# An antibody Fv against the molybdopterin synthase sulfur carrier subunit

## The starting interface

The target is the molybdopterin synthase sulfur carrier subunit of a Hyphomicrobiales bacterium. Every structure and outcome here is computed, and none is measured.

Target: MHITLQTFGAFRQFGQNIRLELSDDAKVADLRSPLIAALAEFGANFDIAGLVGSSRFATETEILEEDAILHNGNLITILPPVSGG

Starting Fv: VH: EVQLVESGPALVKPTQTLTLTCSFSGFSSSQLILKISWIRQPPGKALEWLALIESALDLIYITYSSSLKTRLTISKDTSKSQVVLTMTNMDPVDTATYYCARQKVPPDENGIYYDLWGRGTLVTVSS VL: QPVLTQPPSASGTPGQRVTISCSGSSSNIGRYGVSWYQQVPGTAPKLLIYGNSNRASGVPDRFSGSKSATSASLAISGLQSEDEADYYCAAIDSSNPSGLVFGGGTKLTVL

In silico complex, binder last:
């Protein structure tokens, strides 16, 4: 399935959105490994795994639980941990 | 009906500080993520982006135009459903219509767009 | 000079097809989706096209957008008198990734 992650805050340096390919039975928790891999080229400048690991995922109306089921074409925002501005 | 409305003074003297408010209404109580940009347009000229505020729950992230960042401050007043822009040391070249706009991301392209605009407020800077 | 270059004016007669070009670079249009805005004099801009070719809600299908390499084009078929307005293209430039850079605008006159 195709998932589009919209960036927010600290993630914007990696682009406005990040497109990921996942299995058809993927859950929210399954976003983290492909995302870390997709951002690997920025790892020399940032702790990508740490940032992704402490981040949350949301739709326009709710924070998603780690076991929530994903659907093809979902538009999800990745929210970094609380930071100064 | 989701709306954005800009408010502020119509006239400002050089060196003064401008304060503009973007009031938003008609948003669902379940709305979690809001991205608001300020854009200005001098009379007869092109649009210029000024600042972005991104809001999700208690998360706030702010970005300014690099050429104006020393003069701009943006904040959100959650209790009043408002975003406030402050611009210091106003000059006649800052005369423009000021807009607030909602920012969205296309699902199939890298980028952004503004799907909802306020009506704009004209600010004239003159002595 | 605007980062995105548009012709300052365009014209057509009712029923004709007109195109408005937007020329950018690899740091903007070559990399990011284009949006187009219509501004009737005295009013706020209104979204027409986003993500290169997607029409915004309520926009007639006679408006269409396209992109090739580092240039974008807005086409208006079946030109009508109410199409007389200013038209702006916009995209992110990688130097300022949090906001849009706008073209200089094209004044469309319907003769």
């Amino acid at each position: 399935m195709h998932i589009t992650l919209q960036t927010f805050g600290a993630f914007r340096q990696f682009g406005q959105n990040i497109r990921l390919e996942l299995s058809d039975d993927a859950k929210v928790a399954d976003l983290r490994s492909p995302l870390i891999a997709a951002l690997a080229e920025f790892g020399a400048n940032f702790d990508i795994a740490g940032l992704v690991g402490s981040s949350r995922f949301a739709t326009e109306t709710e924070i998603l639980e780690e076991d929530a089921i994903l659907h093809n074409g979902n538009l999800i925002t990745i929210l970094p941990p609380v930071s100064g501005g | 009906e989701v709306q954005l409305v800009e408010s502020g003074p119509a006239l400002v003297k050089p060196t003064q500080t401008l304060t503009l408010t973007c009031s938003f209404s008609g948003f669902s109580s379940s709305q979690l993520i809001l991205k608001i940009s300020w854009i200005r347009q001098p009379p007869g000229k092109a649009l210029e982006w000024l600042a972005l505020i991104e809001s999700a729950l208690d998360l706030i992230y702010i970005t300014y135009s690099s050429s104006l960042k020393t003069r701009l401050t943006i904040s959100k007043d959650t209790s009043k459903s408002q975003v406030v822009l402050t611009m210091t040391n106003m000059d006649p070249v800052d005369t423009a219509t000021y807009y607030c706009a909602r920012q969205k991301v296309p699902p199939d392209e890298n980028g952004i767009y503004y799907d909802l605009w306020g009506r704009g407020t004209l600010v004239t800077v003159s002595s | 000079q605007p980062v995105l270059t548009q012709p300052p004016s365009a014209s057509g007669t009712p029923g004709q097809r007109v195109t408005i070009s937007c020329s950018g670079s690899s740091s903007n249009i070559g990399r990011y989706g284009v949006s187009w805005y219509q501004q009737v004099p005295g009013t706020a801009p209104k979204l027409l096209i986003y993500g290169n070719s997607n029409r915004a809600s309520g926009v007639p299908d006679r408006f269409s957008g396209s992109k090739s390499a580092t240039s974008a084009s807005l086409a208006i078929s079946g030109l009508q008198s109410e199409d007389e307005a200013d038209y702006y293209c916009a995209a992110i430039d990688s130097s300022n990734p949090s906001g849009l850079v706008f073209g200089g605008g094209t004044k469309l006159t319907v003769l």

H: and L: mark the binder's heavy and light chains, each numbered sequentially. Unprefixed residues belong to the target.

CDR-H1 lies along the Glu60–Ile63 loop. CDR-H2 covers hydrophobic Phe8, Leu79 and Val82, and its H:Glu54 forms a salt bridge with helical Arg12. CDR-H3 runs beside Gln6, Gln16 and Asn17, with CDR-L3 also reaching Gln16. Each mutant is built on and compared with the baseline, the best design so far.

## The Glu60 loop and Arg12

In H:S30N/L:S98N, the outgoing H:Ser30 rests on Thr61 and L:Ser98 grazes Arg12. The model expects binding to rise. H:Asn30 stays on Thr61, while the longer L:Asn98 hydrogen-bonds to Arg12, a plausible source of the gain. Both swaps enter the baseline.

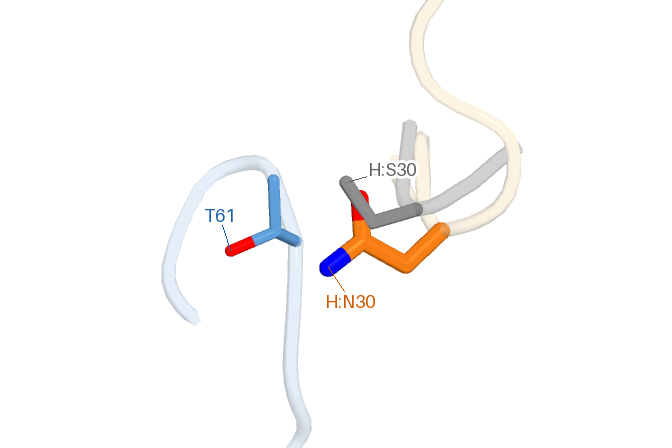
H:S30N beside Thr61, with the old side chain gray, the new one orange and target residues blue. Throughout, dashed lines are the polar contacts of just the one model drawn; only those that persist from model to model count as bonds in the text.

H:Q31F/H:E54I replaces two polar residues. H:Gln31 starts out hydrogen-bonded to Glu60, while H:Glu54 touches Phe8, bonds to the Gly9 backbone and pairs with Arg12. The probable result is a large impairment. No reliable pose emerges, so new contacts are unknown, but neither hydrophobic replacement can supply those side-chain bonds.

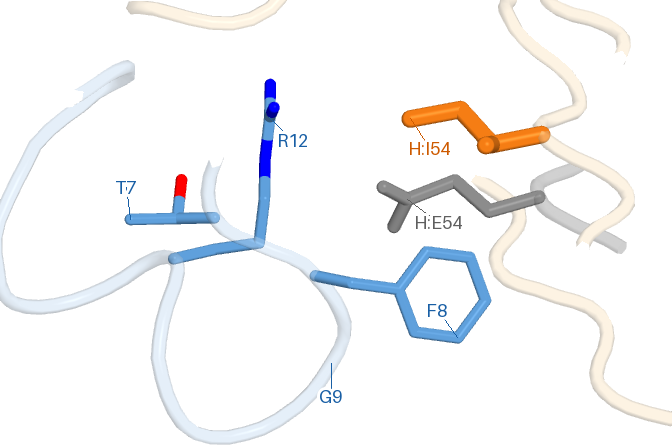
H:E54I with Thr7, Phe8, Gly9 and Arg12.

## Around Gln16

L:Y32F/L:I92G alters two residues that only brush Gln16. The mutant is predicted to bind less favorably than the baseline. Neither new residue holds a steady contact, and heavy-chain contacts shift. Such faint losses explain little, though glycine may loosen CDR-L3.

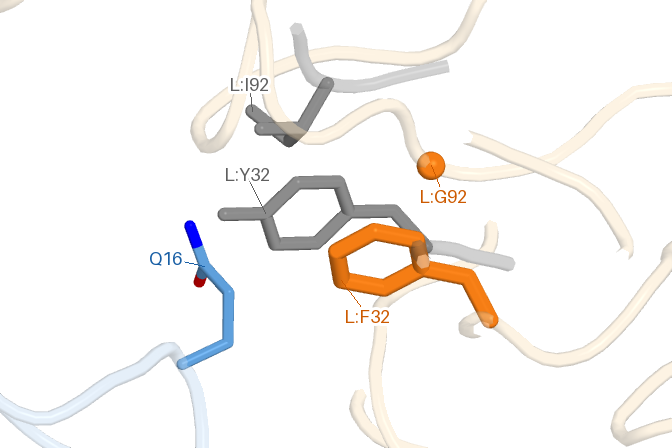
L:Y32F/L:I92G near Gln16.

H:Q103E/H:N110D adds two acids to CDR-H3, where H:Gln103 skims Arg12 and H:Asn110 bonds to the Gln16 and Asn17 backbone. Predicted binding is enhanced. H:Glu103 forms a salt bridge with Arg12, while H:Asp110 keeps the backbone bonds and touches Gly15. The added charge pair is the likelier cause, and both swaps carry forward.

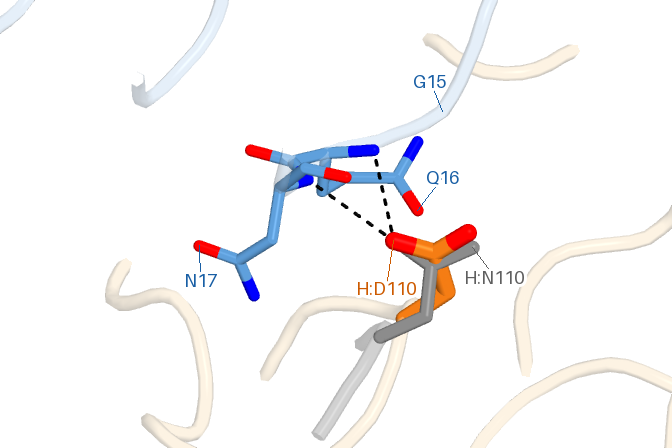
H:N110D with Gly15, Gln16 and Asn17.

H:L57G/H:G111S changes a leucine at the fringe of Ile63 and a glycine whose backbone bonds to Gln16. The model expects stronger binding. H:Gly57 has no steady contact and H:Ser111 hardly meets Gln16, but H:Ile112 and L:Ile92 now pack against Gln16, and the L:Pro97 backbone bonds to it. The benefit may come indirectly from this resettling, although H:Asp110 loses Gly15 and Asn17. This mutant becomes the baseline.

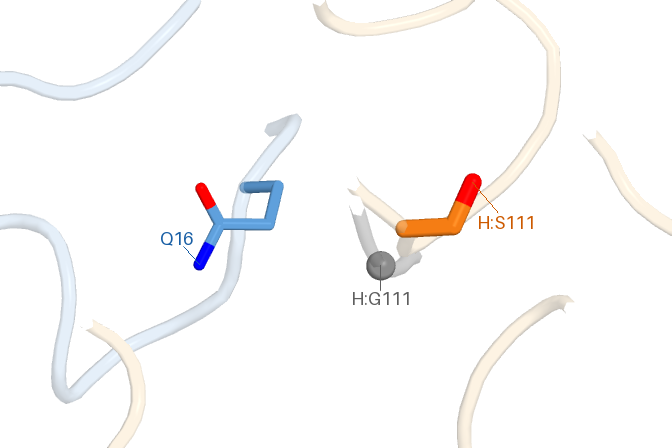
H:G111S beside Gln16.

## From the Glu60 loop to Val82, and the CDR3 rim

In H:L32P/H:L59F, H:Leu32 has a backbone-to-backbone bond with Glu60 and covers Thr61 through Ile63, while H:Leu59 touches Val82. The outcome is a probable impairment. H:Pro32 still lies on the loop but loses Ile63 and the bond, and H:Phe59 moves to Arg56 and Leu79. Proline has no backbone NH to donate, which may explain the drop.

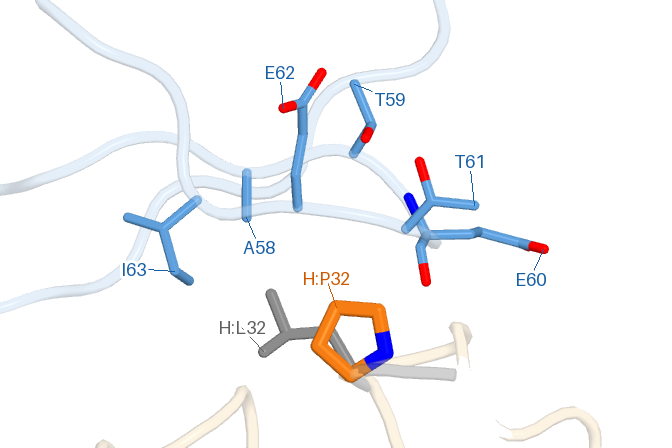
H:L32P against the Ala58–Ile63 stretch.

H:D108F/H:I112L changes an aspartate just within reach of Arg19 and an isoleucine packed against Gln16. The mutant is modelled to bind about as well as the baseline, which stays. H:Phe108 remains marginal, and H:Leu112 only brushes Arg12 and Gln16. Neither original side chain appears essential.

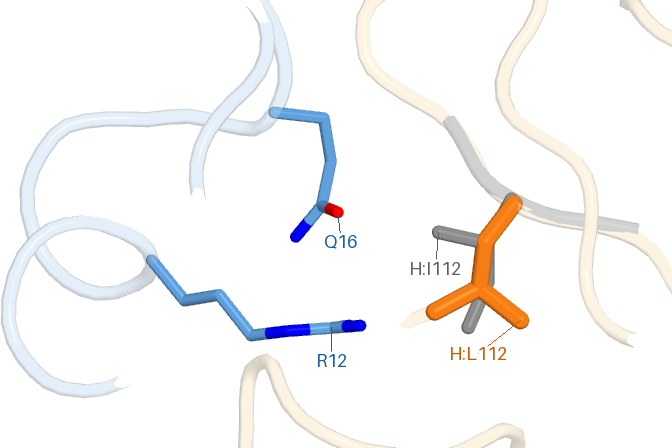
H:I112L near Arg12 and Gln16.

H:L32M/H:A56W revisits the leucine on the Glu60 loop and enlarges an alanine resting on Leu79. Predicted binding is essentially unaltered. H:Met32 keeps the Glu60 backbone bond but gives up Glu62 and Ile63. H:Trp56 covers those along with Ala58, Thr61 and Leu79, and bonds to the Thr59 backbone. With H:Ile33 also leaving Thr77, the gains may merely offset the losses.

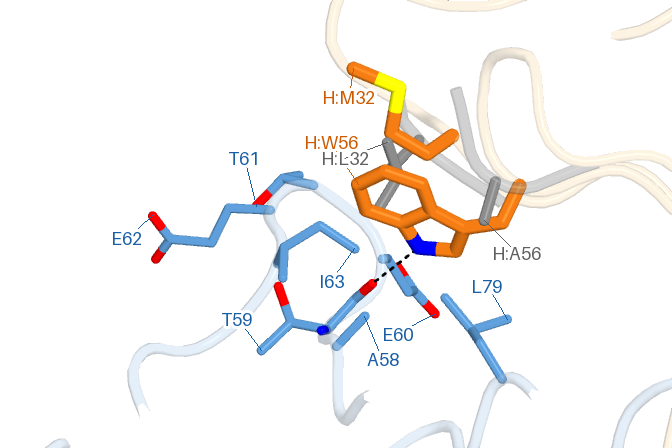
H:L32M/H:A56W with the Ala58–Ile63 stretch and Leu79.

H:L59R/H:I60S replaces two residues at Val82, the first packed against it and the second barely in range. The model expects binding to hold. H:Arg59 lies across Leu79 and Val82 but approaches positively charged Arg56, and H:Ser60 stays peripheral. Extra packing and repulsion may cancel.

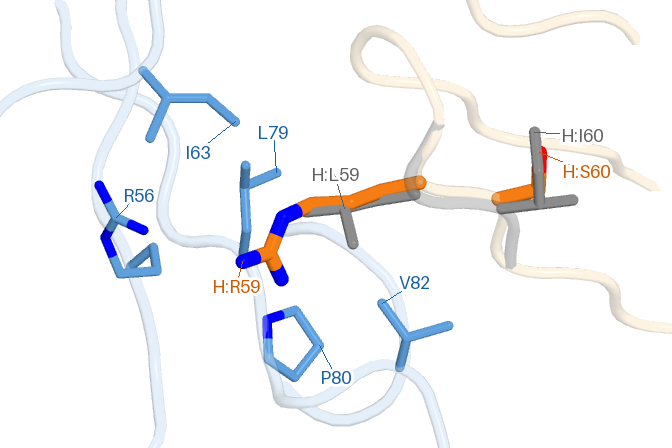
H:L59R/H:I60S with Arg56, Leu79 and Val82.

H:A56G/H:P106K removes the methyl group on Leu79 and a proline whose backbone bonds to Asn17. A large impairment is probable. H:Gly56 only grazes the hydrophobic patch, H:Lys106 finds no steady partner, and neighboring H:Val105 loses its Gln6 backbone bond and Gln16 contact. Proline may hold CDR-H3 in its binding shape, though the glycine could also contribute.

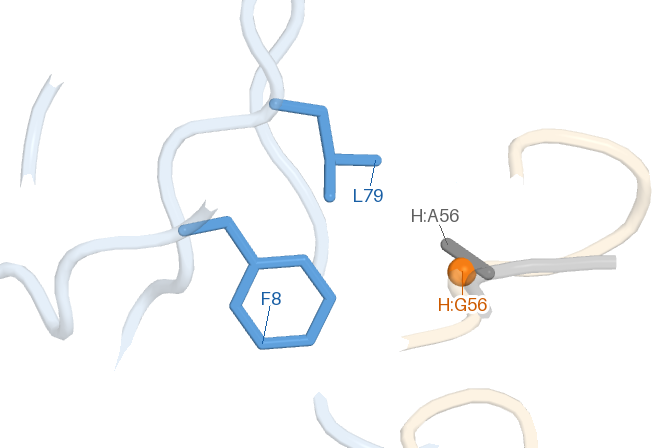
H:A56G near Phe8 and Leu79.

In H:I112W/L:P97V, H:Ile112 sits against Gln16, while L:Pro97 touches Arg12 and Gln13 and makes backbone bonds to Arg12 and Gln16. In simulations, the mutant roughly matches the baseline. H:Trp112 still meets Gln16, and L:Val97 keeps everything except the Gln16 bond. This rim seems to accept various nonpolar shapes.

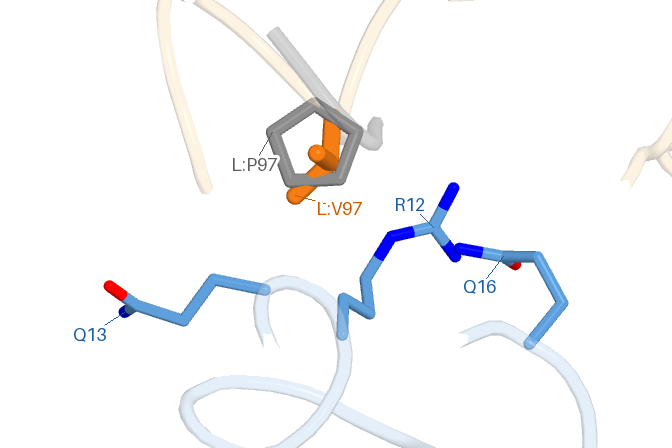
L:P97V with Arg12, Gln13 and Gln16.

H:A56Y/H:E109T changes the alanine on Leu79 and a glutamate whose backbone bonds to Asn17. Computed binding is about unchanged. H:Thr109 keeps that bond, which needs no particular side chain. H:Tyr56 packs more widely and bonds to the backbone of Thr59, Glu62 and Ile63, but H:Leu32 and H:Ile33 lose contacts. As with tryptophan, the ring seems to compete with CDR-H1.

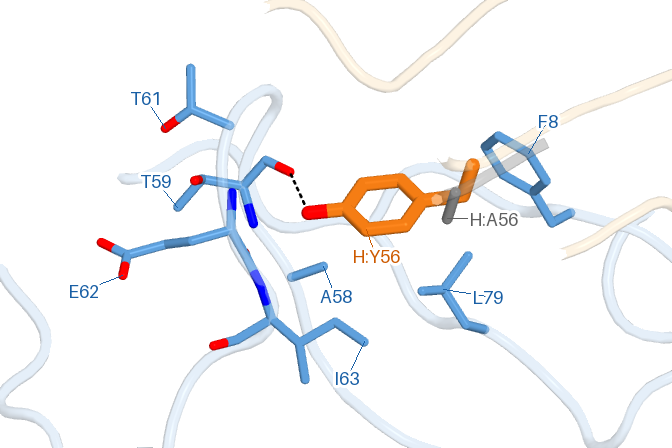
H:A56Y with the Ala58–Ile63 stretch, Phe8 and Leu79.

H:L59P/H:D110N replaces the leucine on Val82 and reverts the aspartate bonded to the Gln16 backbone. The model expects binding to stay level. H:Pro59 touches Ile63 instead, and H:Asn110 keeps the bond. Charge at H:110 therefore looks dispensable, pointing again to H:Glu103 for the earlier gain.

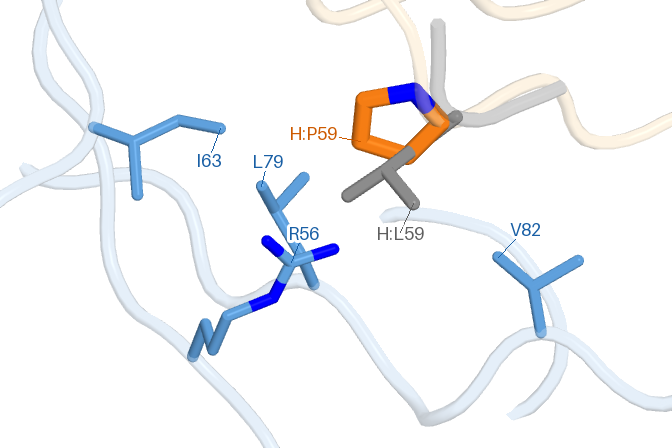
H:L59P with Arg56, Ile63, Leu79 and Val82.

## Phe8 and its neighbors

In H:K35F/H:S55M, H:Lys35 bonds to the Thr7 backbone and touches Phe8, close to like-charged Arg12, while H:Ser55 skims Phe8. This is a probable impairment. H:Phe35 keeps Phe8 but loses the bond, and H:Met55 stays marginal. H:Ile33 and H:Tyr61 leave Phe8 as other residues move in. Disturbed packing may outweigh the relief of repulsion, since the Thr7 bond can also vanish without a predicted penalty.

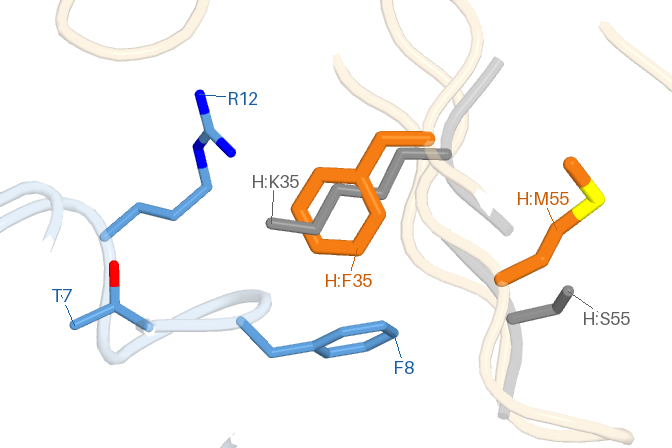
H:K35F/H:S55M with Thr7, Phe8 and Arg12.

H:Y61W/L:N98Y enlarges two residues. H:Tyr61 spans Phe8, Gly9, Pro80 and Val82 and bonds to the Pro80 backbone, while L:Asn98 bonds to Arg12. The mutant is predicted to bind about as favorably as the baseline. H:Trp61 keeps its bond and trades Gly9 for Leu79. L:Tyr98 packs against Arg12 and Gly9 and bonds to the Gly9 backbone, perhaps compensating for the lost Arg12 bond.

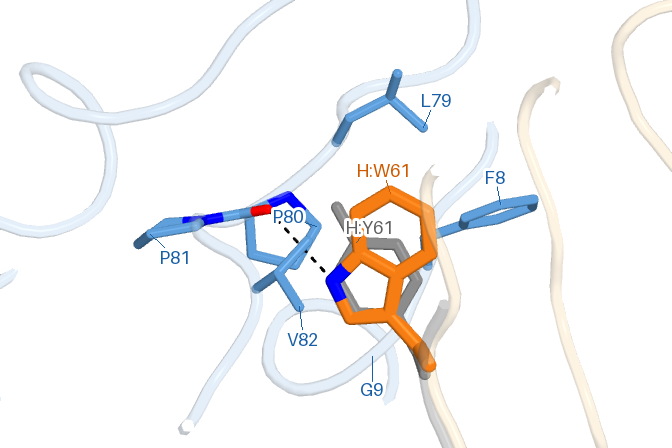
H:Y61W with Phe8, Gly9 and the Leu79–Val82 stretch.

H:A56L/H:D110T changes the alanine on Leu79 and the aspartate bonded to the Gln16 backbone. Predicted binding is reduced. H:Leu56 adds Phe8, Ala58 and Ile63, but its neighbors lose Ile63, Thr77 and Val82. H:Thr110 loses the Gln16 bond. Either could be responsible: leucine displaces contacts without the hydrogen bonds tyrosine and tryptophan add, and threonine may be too short.

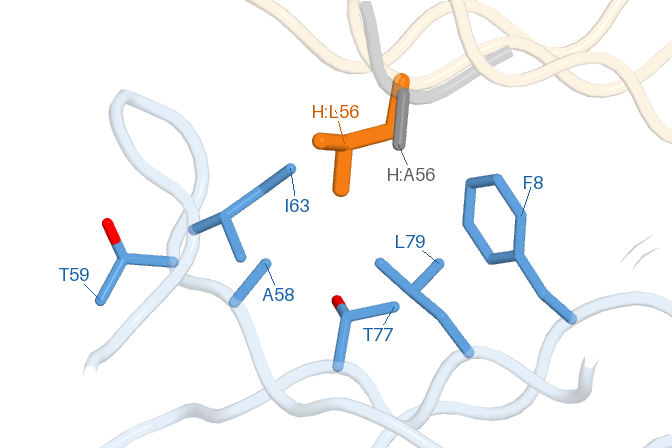
H:A56L with Phe8, Ala58, Ile63, Thr77 and Leu79.

H:E54R/H:D108L reverses the charge of the glutamate engaging Phe8, Gly9 and Arg12, and replaces the aspartate near Arg19. The model expects binding to fall sharply. H:Arg54 touches Phe8 and Arg12, but loses the Gly9 bond and turns a salt bridge into repulsion. H:Leu108 packs against Arg19. Since a mutant with phenylalanine at H:108 holds level, the charge reversal is the likelier cause.

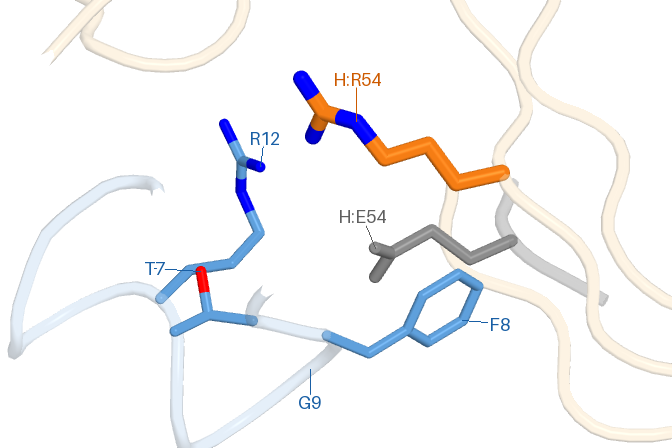
H:E54R with Thr7, Phe8, Gly9 and Arg12.

## The resulting design

The best design carries H:S30N/H:L57G/H:Q103E/H:N110D/H:G111S/L:S98N. It is predicted to bind far better than the start, with a confidently modelled interface.

Final Fv: VH: EVQLVESGPALVKPTQTLTLTCSFSGFSSNQLILKISWIRQPPGKALEWLALIESAGDLIYITYSSSLKTRLTISKDTSKSQVVLTMTNMDPVDTATYYCAREKVPPDEDSIYYDLWGRGTLVTVSS VL: QPVLTQPPSASGTPGQRVTISCSGSSSNIGRYGVSWYQQVPGTAPKLLIYGNSNRASGVPDRFSGSKSATSASLAISGLQSEDEADYYCAAIDSSNPNGLVFGGGTKLTVL

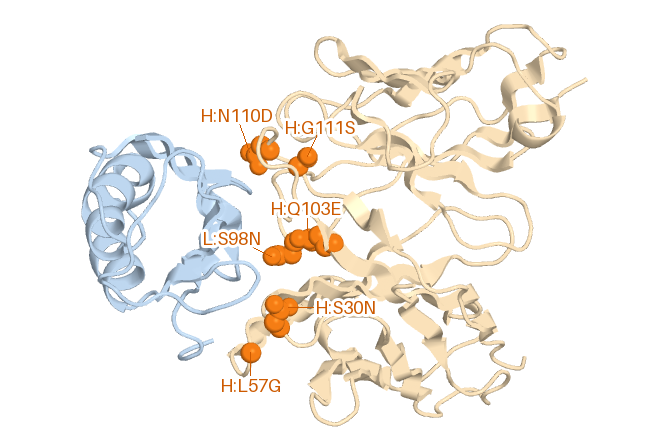
The final complex, with the target pale blue, the binder pale orange and changed side chains as orange spheres.

## What this target wants

The predictions favor acids around Arg12, at H:54 and H:103, with a hydrogen-bonding partner such as asparagine at L:98. Around Phe8, they favor keeping H:Ile33, H:Lys35 and an aromatic hydrogen-bond donor at H:61.

Backbone recognition also appears important. The favored designs have leucine or methionine at H:32 to pair with Glu60, proline at H:106 beside Asn17, and aspartate or asparagine at H:110 to reach the Gln16 backbone. Alanine suffices at H:56, where larger residues bring no net predicted gain, and H:59, H:109 and H:112 accept some variety.

The predictions most strongly disfavor mutants that replace H:Glu54 with a hydrophobic or positive residue, or that combine glycine at H:56 with loss of H:Pro106. Proline at H:32, phenylalanine at H:35, glycine at L:92 and threonine at H:110 also warrant caution. All swaps come in pairs, so each single-position preference remains an inference.